Engineer: The target is pyridoxamine 5'-phosphate oxidase from Cytophagales, possibly just one domain of it, and the starting design is a 65-residue minibinder. How does it sit?

Target: MLSELTSDVIETMLVNQYFGRLGCAAENRILIEPVMYYYDGHFIYGLTRQGTKTQLLHKNPNVAFEIDEAVGQGSWRSVVIEGVYEELLGDDRDDALFFLRQRKIPVFADERFGYPGVEAPVGHKVVYPVVYRIRIVSKTGRCYQRSLDFHQIVEDHTA

Starting design: MSEREKLIKYLAKRMTRRLRKIIDDEAAVIRAIENVLKNSLLSEEDKKLFKEEALKELKALKEAQ

Analyst: Its first helix brings R14 and R18 to the target's acidic D91, D92 and D95, and L11 and M15 to the target's F98 and F99. Its second helix lies along the target's V15, N16, Y38 and D40, and the following loop reaches the target's Q102 and K104. All structures and effects here are computed predictions, not measurements.

Engineer: The first trial is R18Y/F50Y. R18 forms salt bridges with the target's D91 and D92, and F50 rests on its F99. How would predicted binding shift?

Analyst: It would likely weaken, and the binder has no reliable pose. Tyrosine cannot replace arginine's charge, though the hydroxyl added at 50 may also matter.

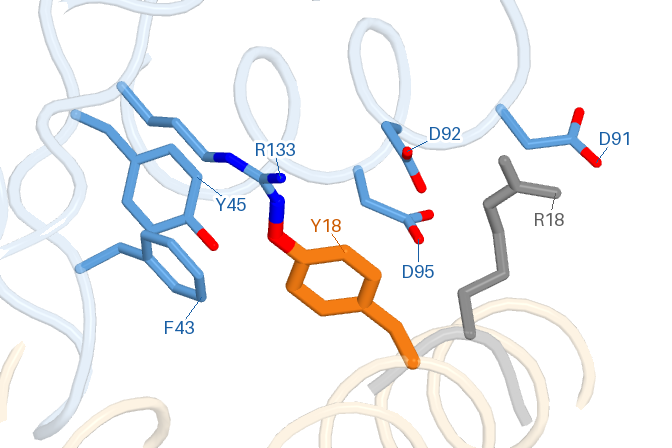
R18Y near the target's D91, D92 and D95, with the old side chain gray, the new one orange and target residues blue. In every panel, a dashed line is a polar contact in that particular model; the text counts only contacts that most of the models share.

Engineer: Does R18Y/L42I weaken or strengthen modelled binding? R18 has those same salt bridges, and L42 grazes the target's F98, F99 and Q102.

Analyst: It weakens in the prediction, again without a dependable pose. The shared loss of R18 is the likeliest cause, but it isn't isolated.

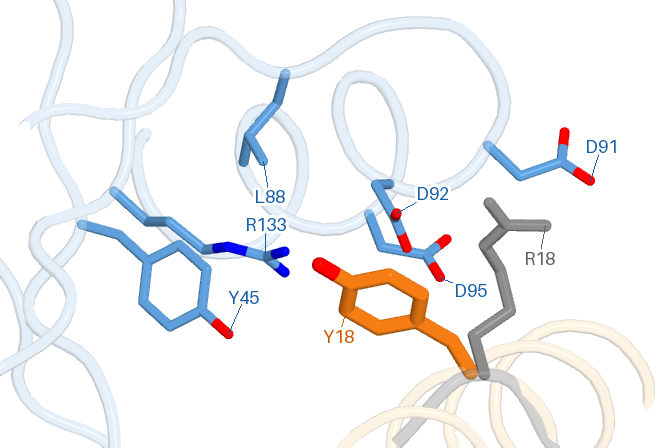
R18Y, laid onto the earlier pose, near the target's D91, D92 and D95.

Engineer: R14Q/R18L replaces both arginines, including R14, which pairs with the target's D91 and D95. What's the effect?

Analyst: Negative, as predicted, with no trustworthy placement. Neutral side chains probably leave those aspartates without partners. The starting design remains the best design so far.

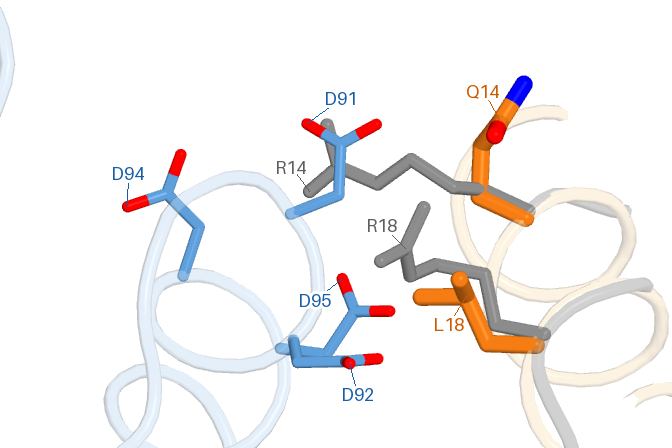
R14Q/R18L, laid onto the earlier pose, by the target's D91, D92 and D95.

Engineer: Is predicted binding better after N39Q/K59E, or not? N39 hydrogen-bonds to the backbone of the target's V15 and touches its R103, while K59 has no steady contact.

Analyst: Better, yes, in the prediction, and both substitutions carry forward. Q39 lies against the target's V15, Y38 and R103, hydrogen-bonds to its Y39 backbone, and bonds to R103 through its own backbone. The binder's A32 loosens from the target's D40. Glutamine's extra reach plausibly helps, though E59, still without contacts, could contribute.

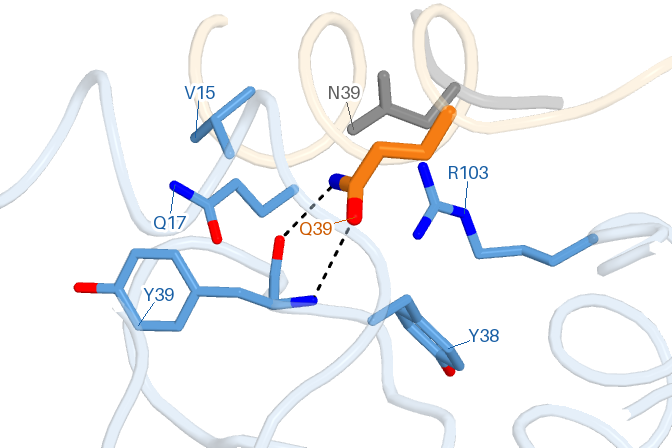
N39Q among the target's V15, Y38, Y39 and R103.

Engineer: Is the binder predicted to bind better or worse after R18V/A32R/L41N? R18 now pairs with the target's D92 and D95, and A32 skims its D40. L41 touches its Q102 and K104, with a backbone hydrogen bond to Q102.

Analyst: Much worse, the prediction says, with no credible pose. Valine removes the salt bridges and arginine may crowd position 32, but I can't apportion the loss.

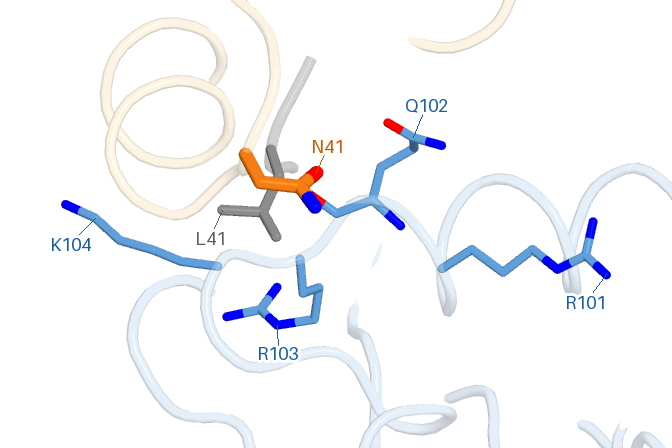
L41N beside the target's Q102, R103 and K104.

Engineer: M15Y/R18A/L41A changes those same R18 and L41 sites, plus M15, which sits on the target's F99. How would computed binding shift?

Analyst: It would probably weaken, and the pose is uncertain. Charge at 18 is lost again, while a rigid tyrosine may fit less easily than flexible methionine.

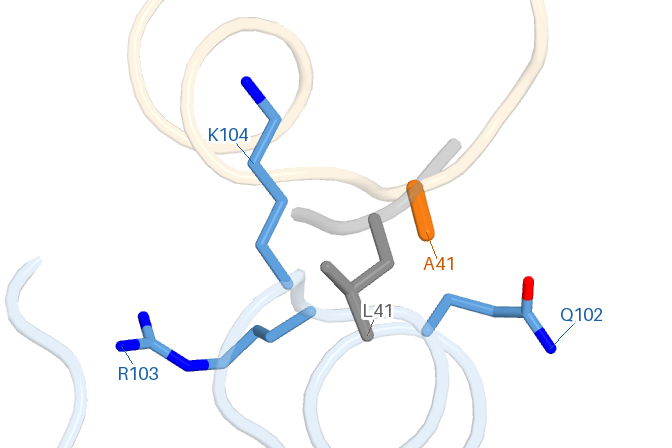
L41A next to the target's Q102, R103 and K104.

Engineer: I22 leans on the target's F43. Is I22V expected to weaken or strengthen binding?

Analyst: Neither; predicted binding is about steady, so I22 stays. Valine touches the target's H42 and F43, suggesting a slightly smaller hydrophobic group serves about as well.

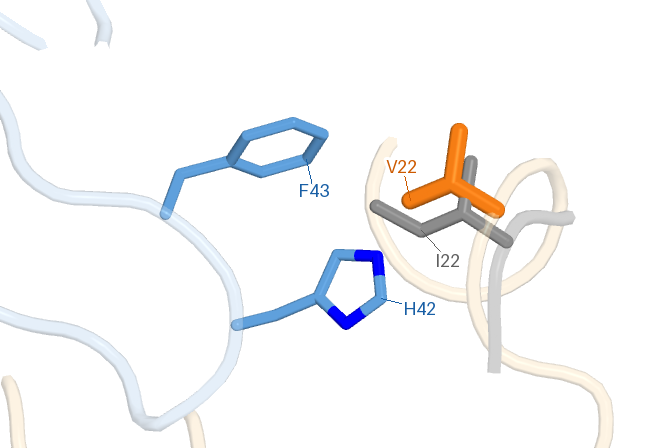
I22V against the target's H42 and F43.

Engineer: What's the effect of R14G/N35K/L41N? R14 pairs with the target's D91 and D95, N35 touches its V15, and L41 meets its Q102 and K104.

Analyst: Strongly negative in the prediction, with no reliable pose. Glycine removes the salt bridges and tends to loosen helices, making it the chief suspect of the three.

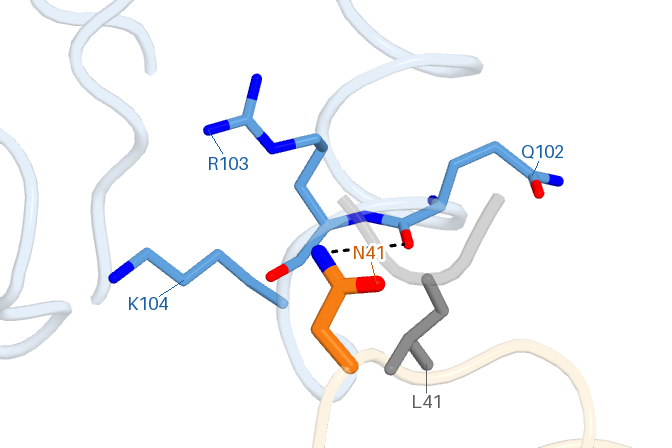
L41N near the target's Q102, R103 and K104.

Engineer: S40 only brushes the target's F99 and Q102. Is modelled binding better after S40T, or not?

Analyst: Not; it's predicted to be worse, and the placement becomes doubtful. Such light contacts explain little, but this loop position may have no room for a branched side chain.

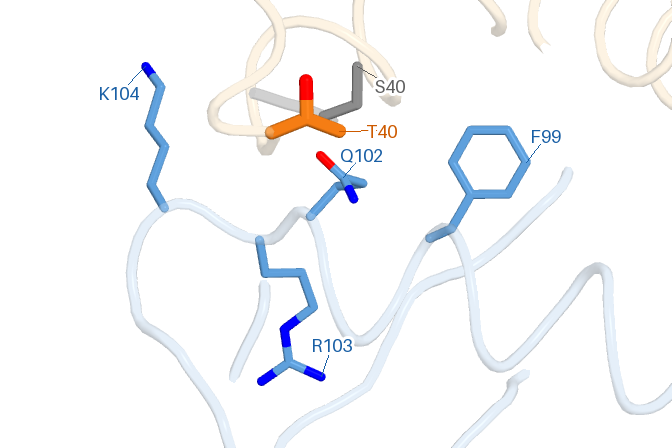
S40T near the target's F99 and Q102.

Engineer: Is the binder predicted to bind better or worse after N35F, where asparagine touches the target's V15?

Analyst: Neither, it's expected to be similar, and the substitution isn't kept. The ring contacts the target's V15, D40 and G41, so extra contact evidently need not improve the prediction.

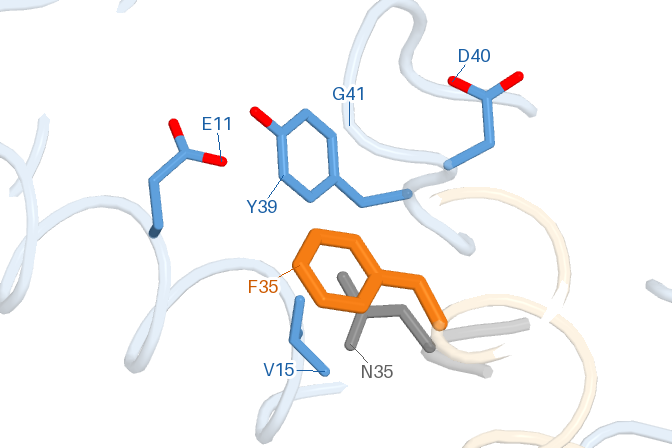
N35F beside the target's V15, D40 and G41.

Engineer: How would predicted binding shift with R14Q/I22V? The old residues meet the target's D91 and D95, and its F43, respectively.

Analyst: It would likely weaken greatly, leaving no dependable pose. Since I22V alone is neutral, suspicion falls on the lost charge at 14.

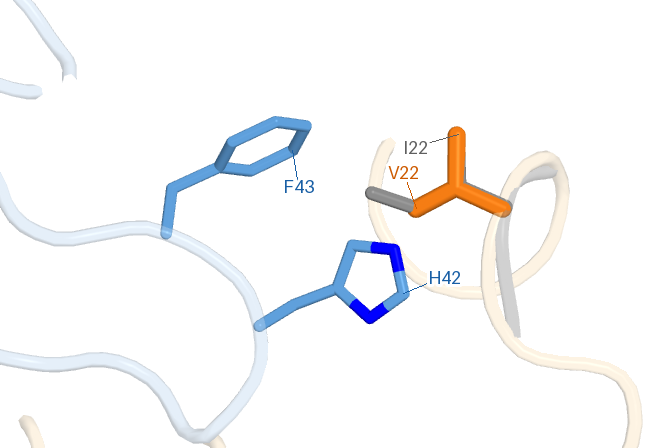
I22V, laid onto the earlier pose, by the target's H42 and F43.

Engineer: Does I8M/N35K weaken or strengthen computed binding? I8 has no steady contact, and N35 touches the target's V15.

Analyst: It strengthens in the prediction, and both join the best design so far. M8 reaches the target's F98, while K35 lies against its V15 and G41. Methionine suits an aromatic neighbor and lysine suits the nearby acidic surface, so either could be responsible.

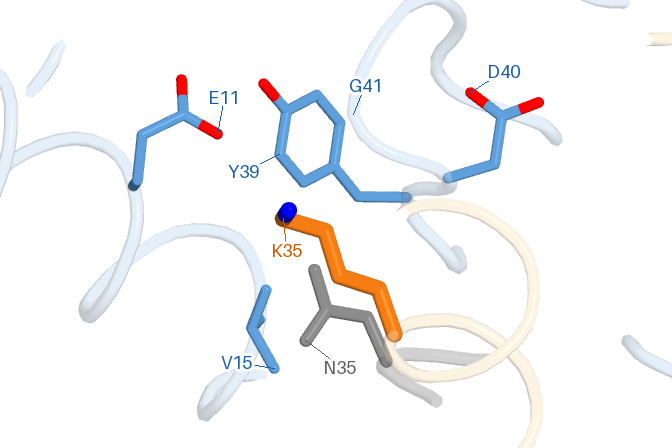
N35K near the target's E11, V15 and G41.

Engineer: Y10 makes no lasting contact with the target. What's the effect of Y10K?

Analyst: Strongly positive, as modelled, and it carries forward. K10 makes no lasting contact either, though the binder's L11 now touches the target's D95, and its Q39 touches the target's Y39. The contacts don't explain so large a gain. Added positive charge may suit the acidic patch from a distance.

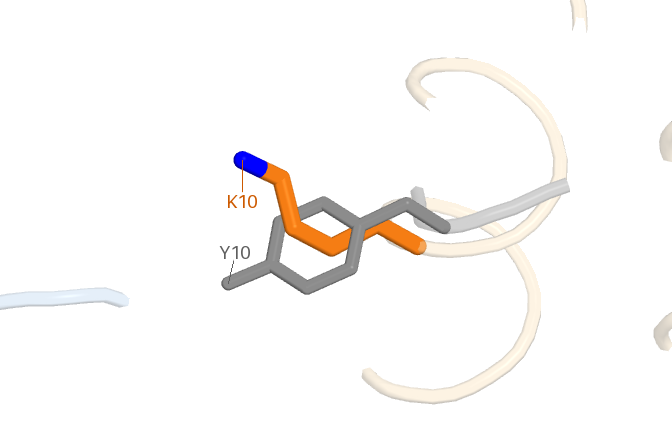
Y10K, with no target residue close enough to draw.

Engineer: Is expected binding better after R14Q alone, or not? R14 still pairs with the target's D91 and D95.

Analyst: Not. It's predicted to be far worse, with no credible pose. This isolates position 14: glutamine can hydrogen-bond, but it is shorter and uncharged, so the salt bridges appear central.

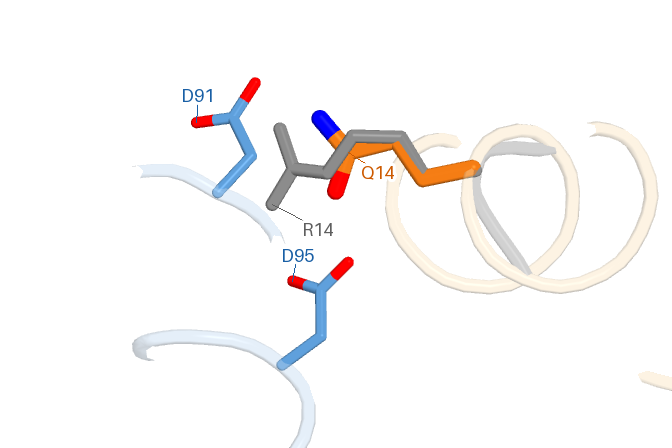
R14Q, laid onto the earlier pose, facing the target's D91 and D95.

Engineer: Better or worse after V36D/Q39W? V36 nestles against the target's Y38, D40 and F99. Q39 hydrogen-bonds with its Y39, R103 and K104, the last two through the binder's backbone.

Analyst: Far worse, by the prediction, and no placement is reliable. Aspartate would put a charge among aromatic rings and beside another aspartate, while tryptophan is bulky and lacks glutamine's amide. Either could account for it.

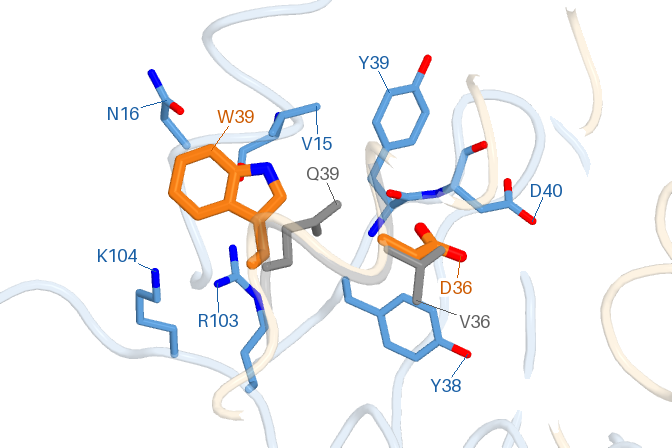
V36D/Q39W, laid onto the earlier pose, near the target's Y38, Y39, D40 and R103.

Engineer: R14Y/Q39F replaces the arginine paired with the target's D91 and D95, and the glutamine bonded to its Y39 backbone. How would modelled binding shift?

Analyst: It would probably weaken sharply, with the pose unresolved. Neither ring can reproduce those interactions. Losing R14 could suffice, so this says little about position 39.

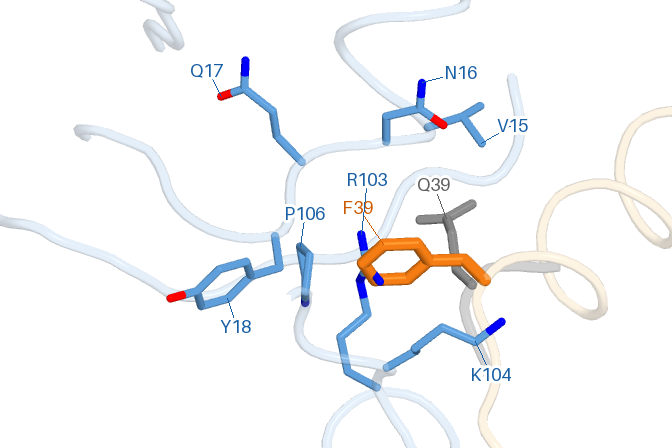
Q39F, laid onto the earlier pose, near the target's V15, N16 and R103.

Engineer: Is L7W/K35Y/V36T expected to weaken or strengthen binding? L7 touches the target's F98, K35 its V15 and G41, and V36 its Y38, D40 and F99.

Analyst: It weakens greatly in the prediction, although a pose survives. W7 keeps the target's F98, Y35 adds its Y39 and D40, and T36 loses D40. The binder's L11 and A32 gain contacts, but M8 leaves the target's F98 and Q39 stops resting on its Y39. Tryptophan may displace M8, or threonine may be too polar for its site; neither is isolated.

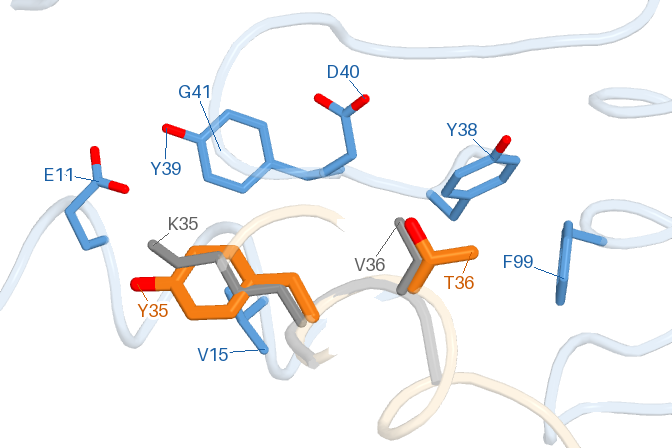
K35Y/V36T near the target's V15, Y38, D40 and F99.

Engineer: E52, on the third helix, has no steady target contact. The effect of E52A?

Analyst: Neutral, as predicted, and E52 stays. Alanine makes no contact either, which fits a position outside the interface.

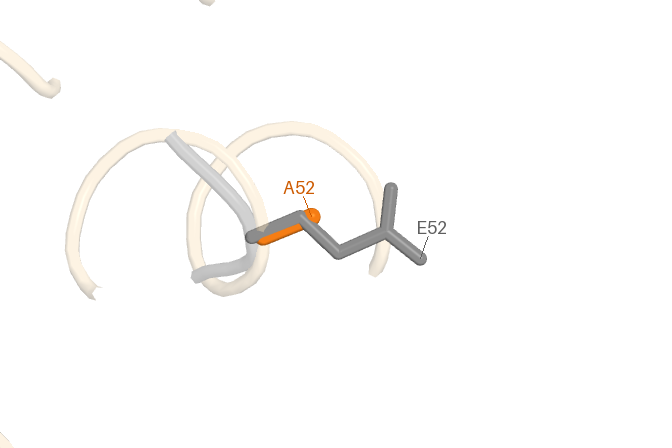
E52A, with no target residue near enough to show.

Engineer: Is predicted binding better after A32S/S40A/L41N, or not? A32 grazes the target's D40 and H42, S40 rests on its F99, and L41 touches its Q102 and K104.

Analyst: Better, yes, in the prediction, and all three carry forward. S32 hydrogen-bonds to the target's D40 backbone, A40 keeps its F99, and N41 retains the backbone bond to Q102 without leucine's packing. The new hydrogen bond may help, but the credit can't be divided. N41's presence here suggests its partners drove the earlier losses.

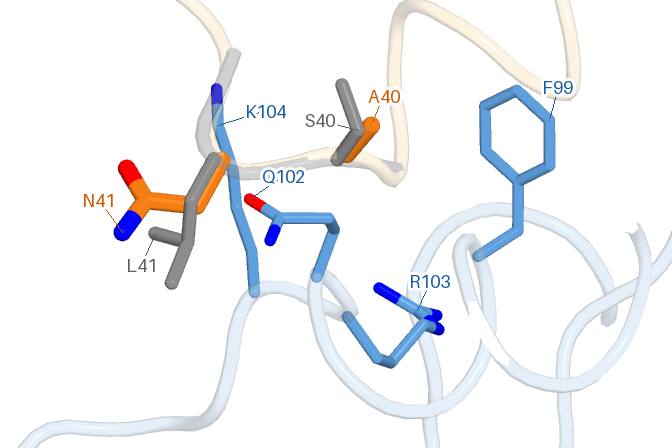
S40A/L41N beside the target's F99, Q102 and K104.

Engineer: Which design comes out best overall?

Analyst: That last one, with I8M/Y10K/A32S/N35K/N39Q/S40A/L41N/K59E. It is predicted to bind far better than the start, with a confidently modelled interface.

Final design: MSEREKLMKKLAKRMTRRLRKIIDDEAAVIRSIEKVLKQANLSEEDKKLFKEEALKELEALKEAQ

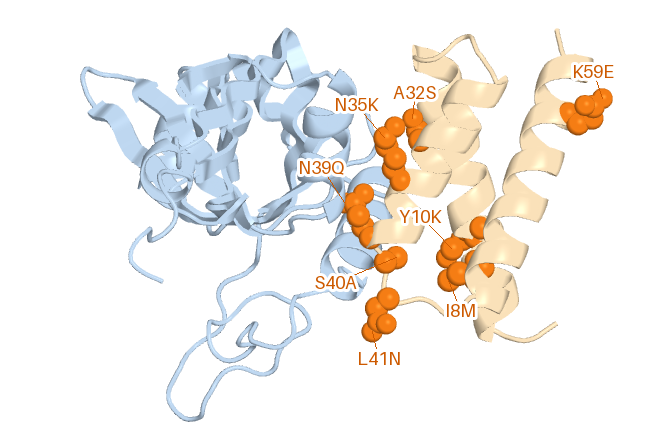
The whole final complex, with the target pale blue, the binder pale orange and side chains that differ from the start as orange spheres.

Engineer: So what does this target want from a binder?

Analyst: The predictions favor arginines at binder positions 14 and 18, facing the target's D91, D92 and D95. The evidence is direct for 14, whereas 18 only changes in combinations. They also favor lysine over tyrosine at 10, despite its lack of contact.

Around the target's F98 and F99, the favored design places hydrophobic L7, M8, L11, M15, V36, L42 and F50. Isoleucine or valine serves at 22. Its polar anchors are S32, Q39 and N41, which hydrogen-bond to the target's backbone, and K35, which ends up in a salt bridge with the target's E11. Position 40 seems to need something small and unbranched.

The predictions disfavor removing either arginine and placing threonine at 40. Less certainly, because they come only in combinations, they disfavor polar residues at 36 and bulky rings at 39.